Researcher: The target is a bacterial DUF4440 domain-containing protein: MSILAKYNAAMEAKDEAAMNEILHDDYKFTMHASGNVLGKADVIKWAMSGDIKRDKIRVLFENDEIGVEHAFVTFNDGNTEAVMAVFKYQDGKMISLETGATKIPK

The starting nanobody, numbered sequentially rather than by an antibody scheme, is: EVQLLESGGGEVQPGGSLRLSCAASGFTISSTLMHWYRQAPGKQREWVSTIVLNGGGIYAESVKGRFTISRDNAKNTLYLQMSSLRAEDTAVYYCARFPGWTADNNVWGQGTLVTVKP

The predicted pose of the binder on its target:
């Protein structure tokens, strides 16, 4: 399975052990709207919290250096965003995530 | 109407502690991510901490180990317990509701000033 395929399965299953294997120890997630940059442990804590549900996931591009996917993300408060995600890889693991998001009107 | 009101700021000596409160109305704070931000004079507003839905805290590197985010769902109130305060922690502290990756639905409080004396 590709790195994105493993990531998508782990996120769906809320599999903390799989997430720890997929993410590089130096992982950084940049959240542009808030200015937050989250590390591996914090991203896993958020992912396990139940805050988000991802739907209609499309892998748009993937090679040994990057993965690009689009998904609709619904947050626990009912808001939905169309999210373009760019993951960078190092040593066969995800080392960074950057996103662009468009709010979907209710 | 959604509103956030911070309190608990004040003056404190280096190494001291303060607990900030953020009273929320118009929504249930346990239903969304809640955040603390701060803005020092002449600087941009920066993220401090987030409480996730199951009650876990996420922290900026500069405050890890010194600050604890929490909430009281019965009082619909968010807290920031600050300890080992340093001069660089001097800022106006804001609580925020931030439900997504875009900024469109953010709600901010008016802020409470924390001053750490030299």
């Amino acid at each position: 399975m590709s790195i994105l395929a493993k990531y998508n399965a782990a996120m769906e299953a809320k599999d903390e052990a799989a997430m720890n294997e997929i993410l590089h120890d130096d992982y950084k997630f940049t959240m542009h709207a808030s200015g937050n940059v989250l590390g591996k442990a914090d991203v896993i804590k958020w992912a396990m919290s139940g805050d988000i549900k991802r739907d209609k996931i499309r892998v748009l591009f993937e090679n040994d250096e990057i993965g690009v996917e689009h998904a609709f993300v619904t947050f626990n408060d009912g808001n939905t965003e169309a999210v373009m995600a760019v993951f960078k890889y190092q040593d066969g693991k995800m080392i960074s995530l950057e996103t662009g998001a468009t709010k979907i009107p209710k | 109407e959604v509103q956030l009101l911070e309190s608990g700021g004040g003056e404190v000596q280096p190494g001291g502690s303060l607990r900030l409160s953020c009273a929320a109305s118009g929504f249930t704070i346990s239903s969304t991510l809640m955040h603390w931000y701060r803005q020092a004079p002449g600087k941009q507003r920066e993220w401090v901490s987030t409480i996730v839905l199951n009650g876990g805290g996420i922290y900026a590197e500069s405050v890890k180990g010194r600050f604890t985010i929490s909430r009281d769902n019965a009082k619909n109130t968010l807290y920031l317990q600050m300890s080992s305060l340093r001069a660089e922690d001097t800022a106006v502290y804001y609580c925020a509701r931030f439900p997504g990756w875009t900024a469109d639905n953010n709600v901010w409080g008016q802020g409470t000033l924390v001053t750490v004396k030299p």

Modeller: The structures and changes in binding described here are all predictions, not measurements.

Researcher: What does leucine in place of Ile58, in the binder's CDR2, do?

Modeller: It is predicted to bind better, and becomes the parent, the design on which further swaps are made. Isoleucine rests against the target's Asp42, while leucine also reaches Leu38 and Lys45. Moving the branch farther from the backbone seems to fit the same hydrophobic bulk more snugly against this surface.

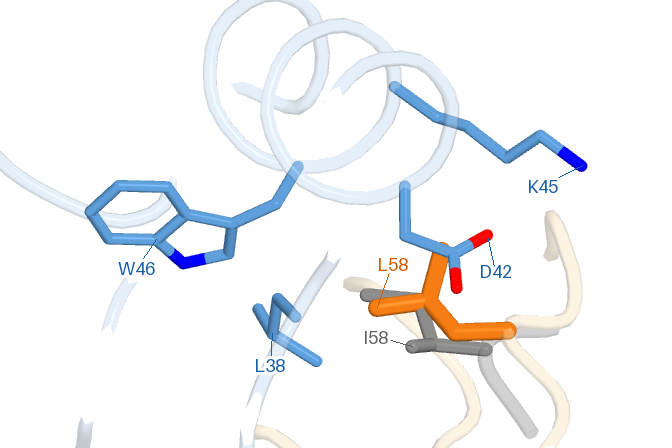
Leucine (orange) in place of binder Ile58 (gray), with the target's Leu38, Asp42, Lys45 and Trp46 in blue. These views use one predicted model apiece and draw its polar contacts as dashes; a bond that most other predictions lack is treated as absent in the text.

Researcher: What about phenylalanine in place of Leu53 and proline in place of Gly56 in CDR2, with tryptophan in place of Phe98 and serine in place of Asp104 in CDR3?

Modeller: That ranks far worse, so the parent stays. In the parent, Leu53 lies against the target's Asp51 and Asn76, Gly56 grazes its Lys45, Phe98 meets its Ser34 and Asp104 its Lys103. The variant cannot be placed reliably on the target, so its contacts offer no explanation.

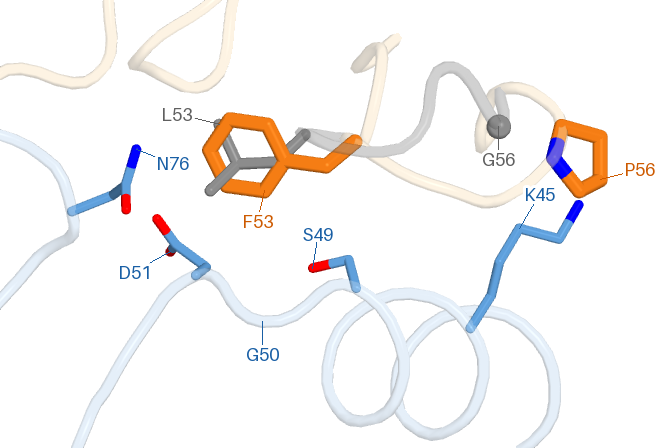
Phenylalanine in place of Leu53 and proline in place of Gly56, overlaid on the parent's pose near target Lys45, Asp51 and Asn76.

Researcher: And isoleucine in place of Asp104, alone?

Modeller: Predicted binding is worse, and the swap is dropped. Either side chain leans on the target's Lys103, but isoleucine cannot complement its positive charge, which may matter in this parent. Elsewhere, binder Leu33 loses touch with target Asp51.

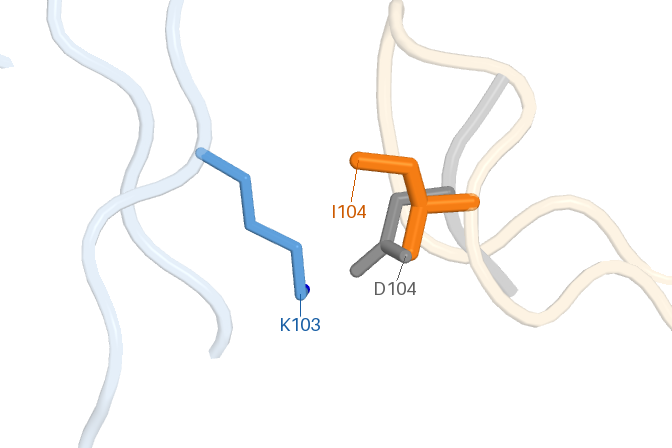
Isoleucine in place of Asp104, beside target Lys103.

Researcher: This step puts leucine in place of Val52 and threonine in place of Leu53 in CDR2, plus serine in place of Pro99 and phenylalanine in place of Trp101 in CDR3. How does it fare?

Modeller: It ranks better, and all four carry forward. Leu52 adds target Lys45 to valine's contacts with Trp46 and Ser49. Thr53 hydrogen-bonds to the target's Asp51 and Asn76, where leucine only rested. Ser99 bonds to its Asp77 and Asn79 and sits against Phe75, all of which proline merely brushed. Phe101 takes over tryptophan's pocket among target Phe29, Trp46, Phe75 and Val83, adding Met31 and Val73 but losing Ile52. Giving polar target groups partners plausibly helps, though no single swap can take the credit.

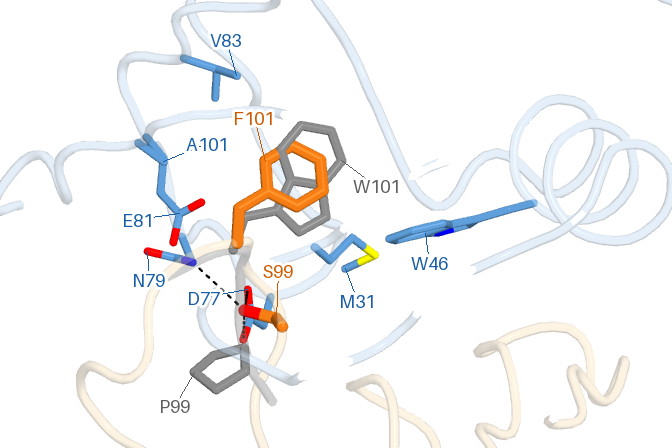
Phenylalanine in place of Trp101 and serine in place of Pro99, with target Met31, Trp46, Asp77, Asn79 and Val83.

Researcher: What happens with asparagine in place of Ser31, in CDR1?

Modeller: The ranking is about the same, and serine stays. Both residues only skim the target's Asn76 and Asp77, so the amide apparently finds nothing to hold.

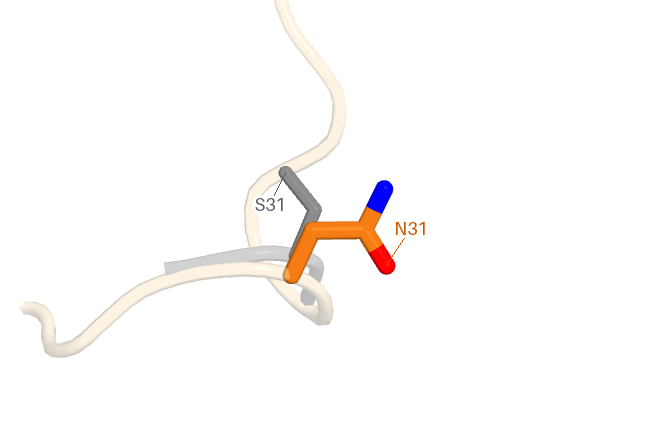
Asparagine in place of Ser31, with no target residue near enough to show.

Researcher: And aspartate in place of Asn105, in CDR3?

Modeller: This is predicted to bind better and joins the parent. Asparagine hardly reaches the target's Lys103, whereas aspartate forms a salt bridge with it. The two are nearly the same shape, so charge is the likely reason. Binder Phe101 also trades target Val73 for Thr99.

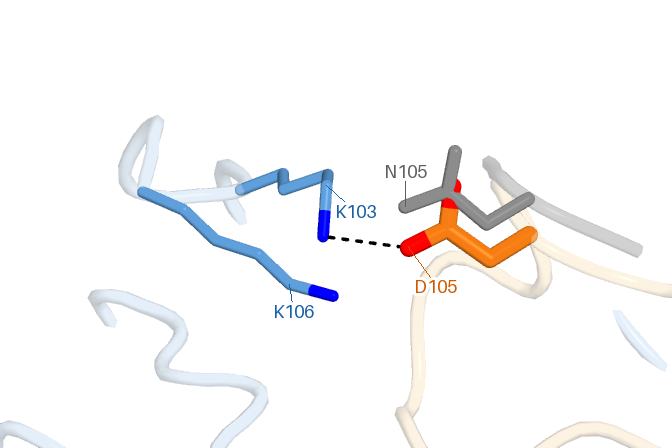
Aspartate in place of Asn105, with target Lys103 and Lys106.

Researcher: How about methionine in place of Leu33 in CDR1, with tyrosine in place of Gly100 in CDR3?

Modeller: The pair ranks worse and is set aside. Methionine keeps target Trp46 but loses Asp51. Tyrosine covers the target's Phe75, Asn79 and Glu81, which glycine scarcely met, and hydrogen-bonds to Asp77 and Asn79. However, target Asp42 loses its hydrogen bond to the backbone of binder Tyr59 and its salt bridge to binder Lys64. Local gains may come at the expense of the fit elsewhere.

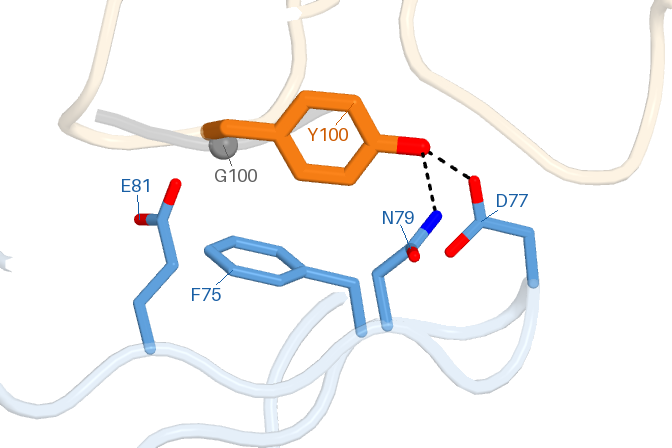
Tyrosine in place of Gly100, with target Phe75, Asp77, Asn79 and Glu81.

Researcher: And glutamine in place of Gly100, with arginine in place of Thr32 in CDR1?

Modeller: It is predicted to bind worse, so neither is kept. Arginine turns a faint contact with target Asp77 into a salt bridge, and glutamine settles on target Phe75. Yet the backbones of binder Thr53 and Tyr59 lose their bonds to target Asp51 and Asp42. Both replacements of Gly100 suggest that a side chain there shifts the binder, although neither comes alone.

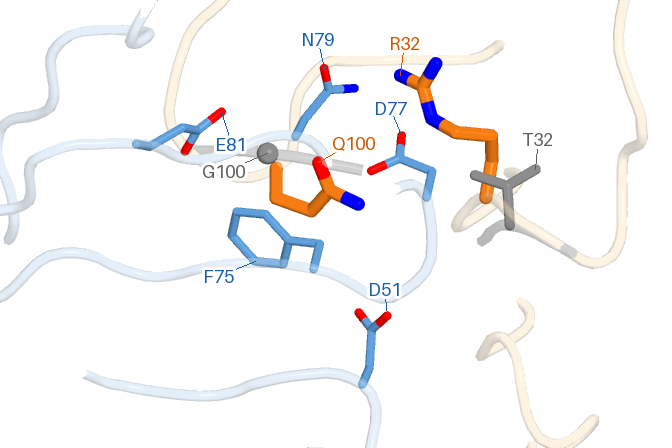
Glutamine in place of Gly100 and arginine in place of Thr32, near target Asp51, Phe75 and Asp77.

Researcher: Suppose valine goes in place of Ile29 in CDR1, with isoleucine in place of Leu58, proline in place of Ser99 and tyrosine in place of Phe101?

Modeller: That ranks far worse, and the parent stands. Position 29 has no lasting target contact either way, and Tyr101 keeps most of the pocket. Ile58 touches target Leu38 and Asp42 but not Lys45, while proline forfeits serine's hydrogen bonds to target Asp77 and Asn79. These two returns to starting residues are the likelier causes.

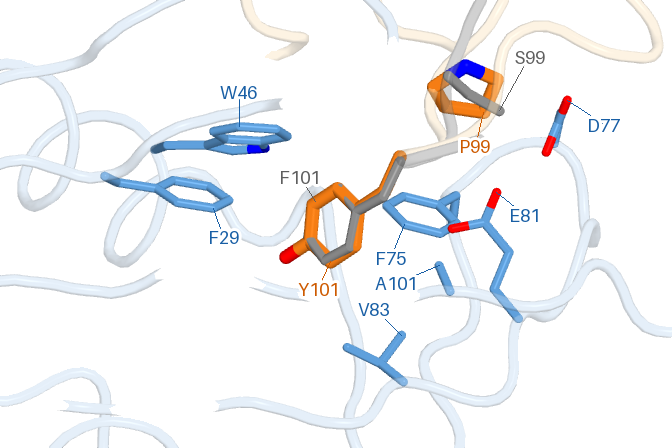
Tyrosine in place of Phe101 and proline in place of Ser99, with target Phe29, Trp46, Phe75 and Asp77.

Researcher: What comes of valine in place of Thr32 together with isoleucine in place of Asp104?

Modeller: Predicted binding is better, making this the new parent. The contacts explain little: position 32 still grazes target Asp77, position 104 still lies on target Lys103, and binder Ala103 gains a contact with target Ser34. Ile104 ranked worse alone in an earlier parent. Perhaps Asp105 now supplies the charge that lysine favors, but the gain could also come from valine.

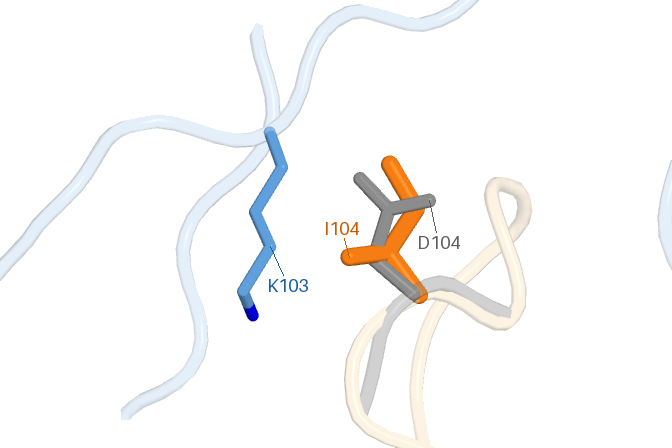
Isoleucine in place of Asp104, next to target Lys103.

Researcher: And threonine in place of Ser31?

Modeller: It ranks about level with the parent and is not adopted. Like serine, threonine only brushes target Asn76, consistent with a peripheral position. Binder Ala103 loses contact with target Ala33 at no evident cost.

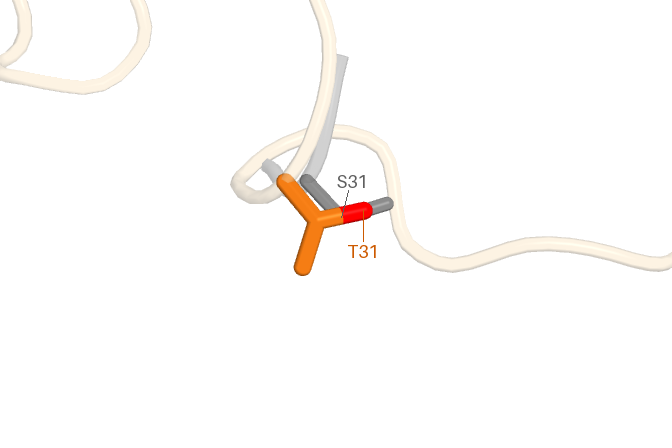
Threonine in place of Ser31, with no target residue within drawing distance.

Researcher: What does valine in place of Ser99 do?

Modeller: The design is predicted to bind worse, so serine remains. Valine rests against the target's Phe75 and Asp77 but has no hydroxyl to bond with Asp77 and Asn79. As a lone swap, it is good evidence that those hydrogen bonds matter in the model.

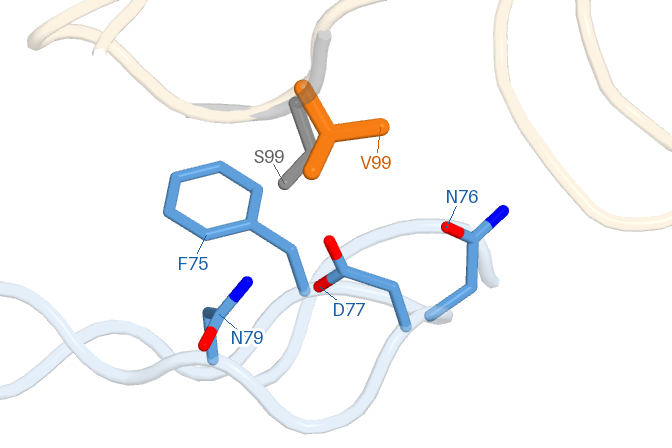
Valine in place of Ser99, with target Phe75, Asn76, Asp77 and Asn79.

Researcher: This step has tyrosine in place of each of Ser31, Gly57 and Phe101, and lysine in place of Tyr59, spanning all three CDRs. What is the result?

Modeller: It ranks worse and is discarded. The new tyrosines largely repeat the old contacts, including the backbone bond from position 57 to target Lys45. Lys59, though, lacks Tyr59's backbone bond to target Asp42, and binder Lys64 loses its salt bridge there. A looser hold on Asp42 may be responsible, despite the extra positive charge nearby.

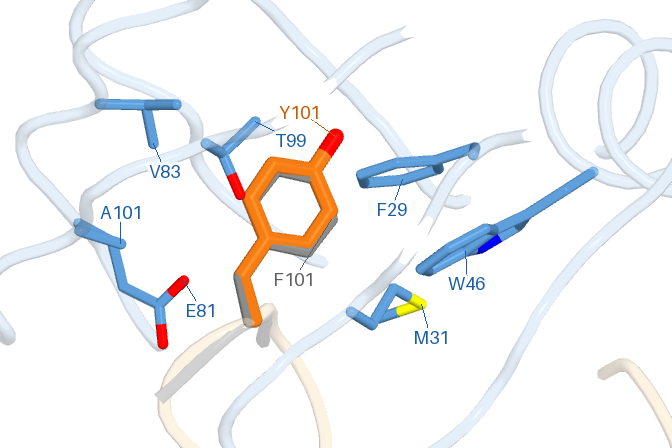
Tyrosine in place of Phe101, among target Phe29, Met31, Trp46, Val83 and Thr99.

Researcher: How about serine in place of Phe98, in CDR3?

Modeller: Predicted binding is far worse, and phenylalanine stays. Its ring lies against target Ser34, while serine makes no stable contact. The binder's framework Tyr37 also loses its hydrogen bonds to the target's Ser34 backbone and Asn36, and binder Ser99 leaves target Phe75. The ring probably braces its neighbors, doing more than its own modest contact suggests.

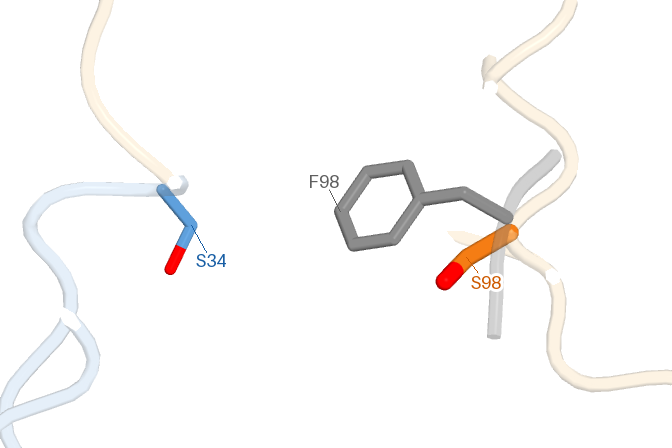
Serine in place of Phe98, beside target Ser34.

Researcher: And lysine in place of the binder's Thr102, also in CDR3?

Modeller: That ranks worse, leaving the parent unchanged. Threonine hydrogen-bonds to target Glu81 through both backbone and side chain. Lysine keeps only the backbone bond, forms no salt bridge, and loses contact with the target's own Thr102 and Lys103. A short, well-placed hydroxyl seems to suit this glutamate better than a charge on a long chain.

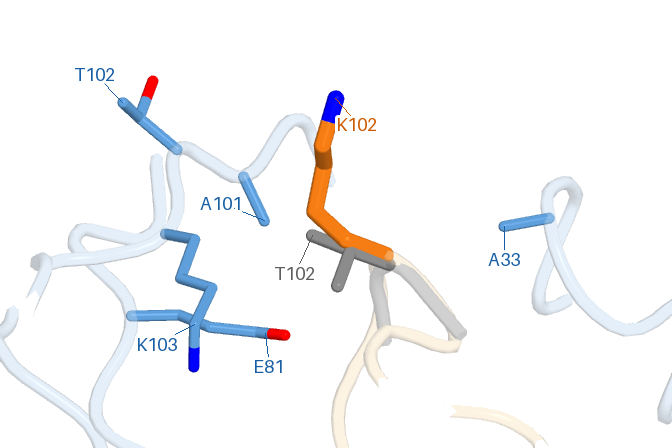
Lysine in place of binder Thr102, with target Glu81, Ala101, Thr102 and Lys103.

Researcher: What about arginine in place of His35 in CDR1, with methionine in place of Ser99, tyrosine in place of Thr102 and valine in place of Ile104?

Modeller: The combination is predicted to bind far worse and is dropped. Arg35 bonds to target Asn36, where histidine had no steady partner, and Tyr102 bonds to the backbone of target Thr99. But the side-chain bonds from positions 99 and 102 to target Asp77, Asn79 and Glu81 disappear, Val104 loses target Lys103, and binder Tyr37 lets go of target Ser34 and Asn36. The three larger residues may crowd the interface, though the blame cannot be divided.

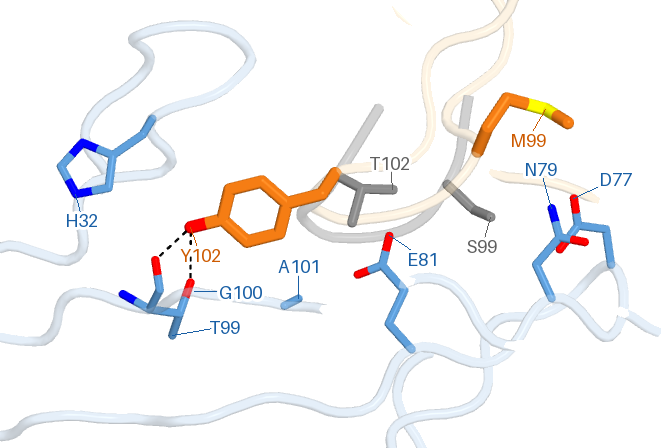
Tyrosine in place of Thr102 and methionine in place of Ser99, near target Asp77, Asn79, Glu81 and Thr99.

Researcher: What does tyrosine in place of Phe101 do by itself?

Modeller: The ranking is essentially unchanged, and the parent keeps phenylalanine. Tyrosine meets the same pocket residues and preserves the backbone bond to target Glu81. The hydroxyl appears tolerated, which points to the accompanying swaps in the two earlier steps containing it.

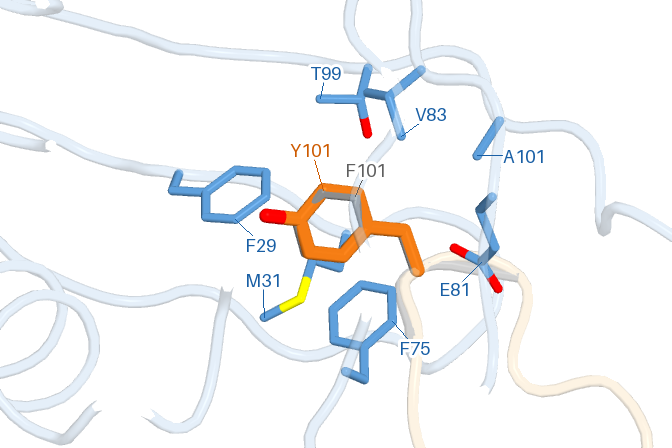
Tyrosine in place of Phe101, with target Phe29, Met31, Phe75, Glu81 and Val83.

Researcher: And threonine in place of Ser31 and glycine in place of His35 in CDR1, with isoleucine in place of Thr102 and serine in place of Ala103 in CDR3?

Modeller: It ranks worse, so none is kept. Positions 31 and 35 still have little or no target contact. Isoleucine preserves threonine's packing but not its side-chain bond to target Glu81, and Ser103 gives up alanine's contacts with target Ala33 and Ser34. Binder Tyr37 and Tyr59 lose their hydrogen bonds too. Any of these losses could contribute.

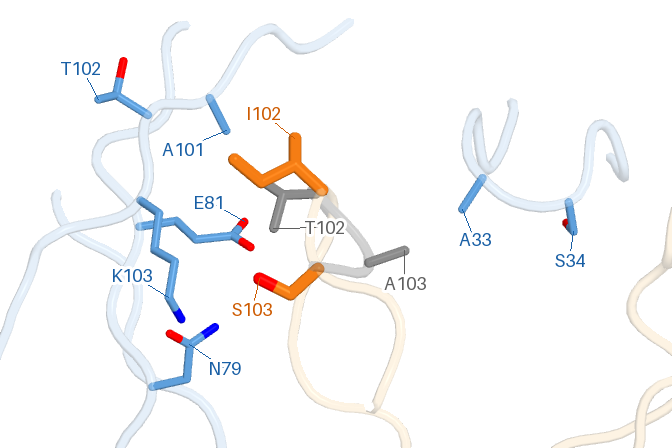
Isoleucine in place of Thr102 and serine in place of Ala103, with target Ala33, Ser34, Glu81 and Lys103.

Researcher: Which design is best overall?

Modeller: The one carrying Val32, Leu52, Thr53, Leu58, Ser99, Phe101, Ile104 and Asp105. It is predicted to bind far better than the start, with a confidently modelled interface: EVQLLESGGGEVQPGGSLRLSCAASGFTISSVLMHWYRQAPGKQREWVSTILTNGGGLYAESVKGRFTISRDNAKNTLYLQMSSLRAEDTAVYYCARFSGFTAIDNVWGQGTLVTVKP

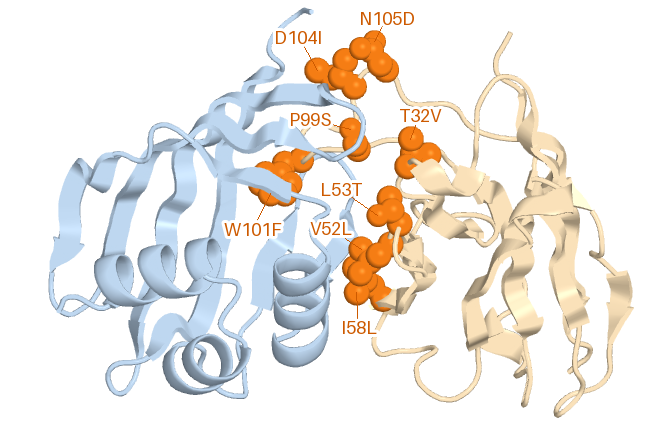
The whole final complex, with the target pale blue, the binder pale orange and side chains that differ from the start as orange spheres.

Researcher: So what does this target want from a binder?

Modeller: The predictions favor an aromatic ring at binder position 101, phenylalanine or tyrosine, in the pocket lined by target Phe29, Met31, Trp46, Phe75 and Val83. Beside it they favor small hydroxyl residues: Ser99 for the target's Asp77 and Asn79, and Thr102 for its Glu81. An acid at 105 suits target Lys103, and Phe98 appears to support Tyr37 against target Ser34 and Asn36. In CDR2, Leu58 fits along the target helix bearing Asp42 and Lys45, while Leu52 against that helix and Thr53 at target Asp51 are favored only as part of a group.

They argue against shrinking Phe98 to serine, removing the hydroxyls at 99 and 102 and, less certainly, enlarging Gly100. Small swaps at 31 change little, and new local contacts tend not to pay when the bonds to target Asp42 or Ser34 are lost.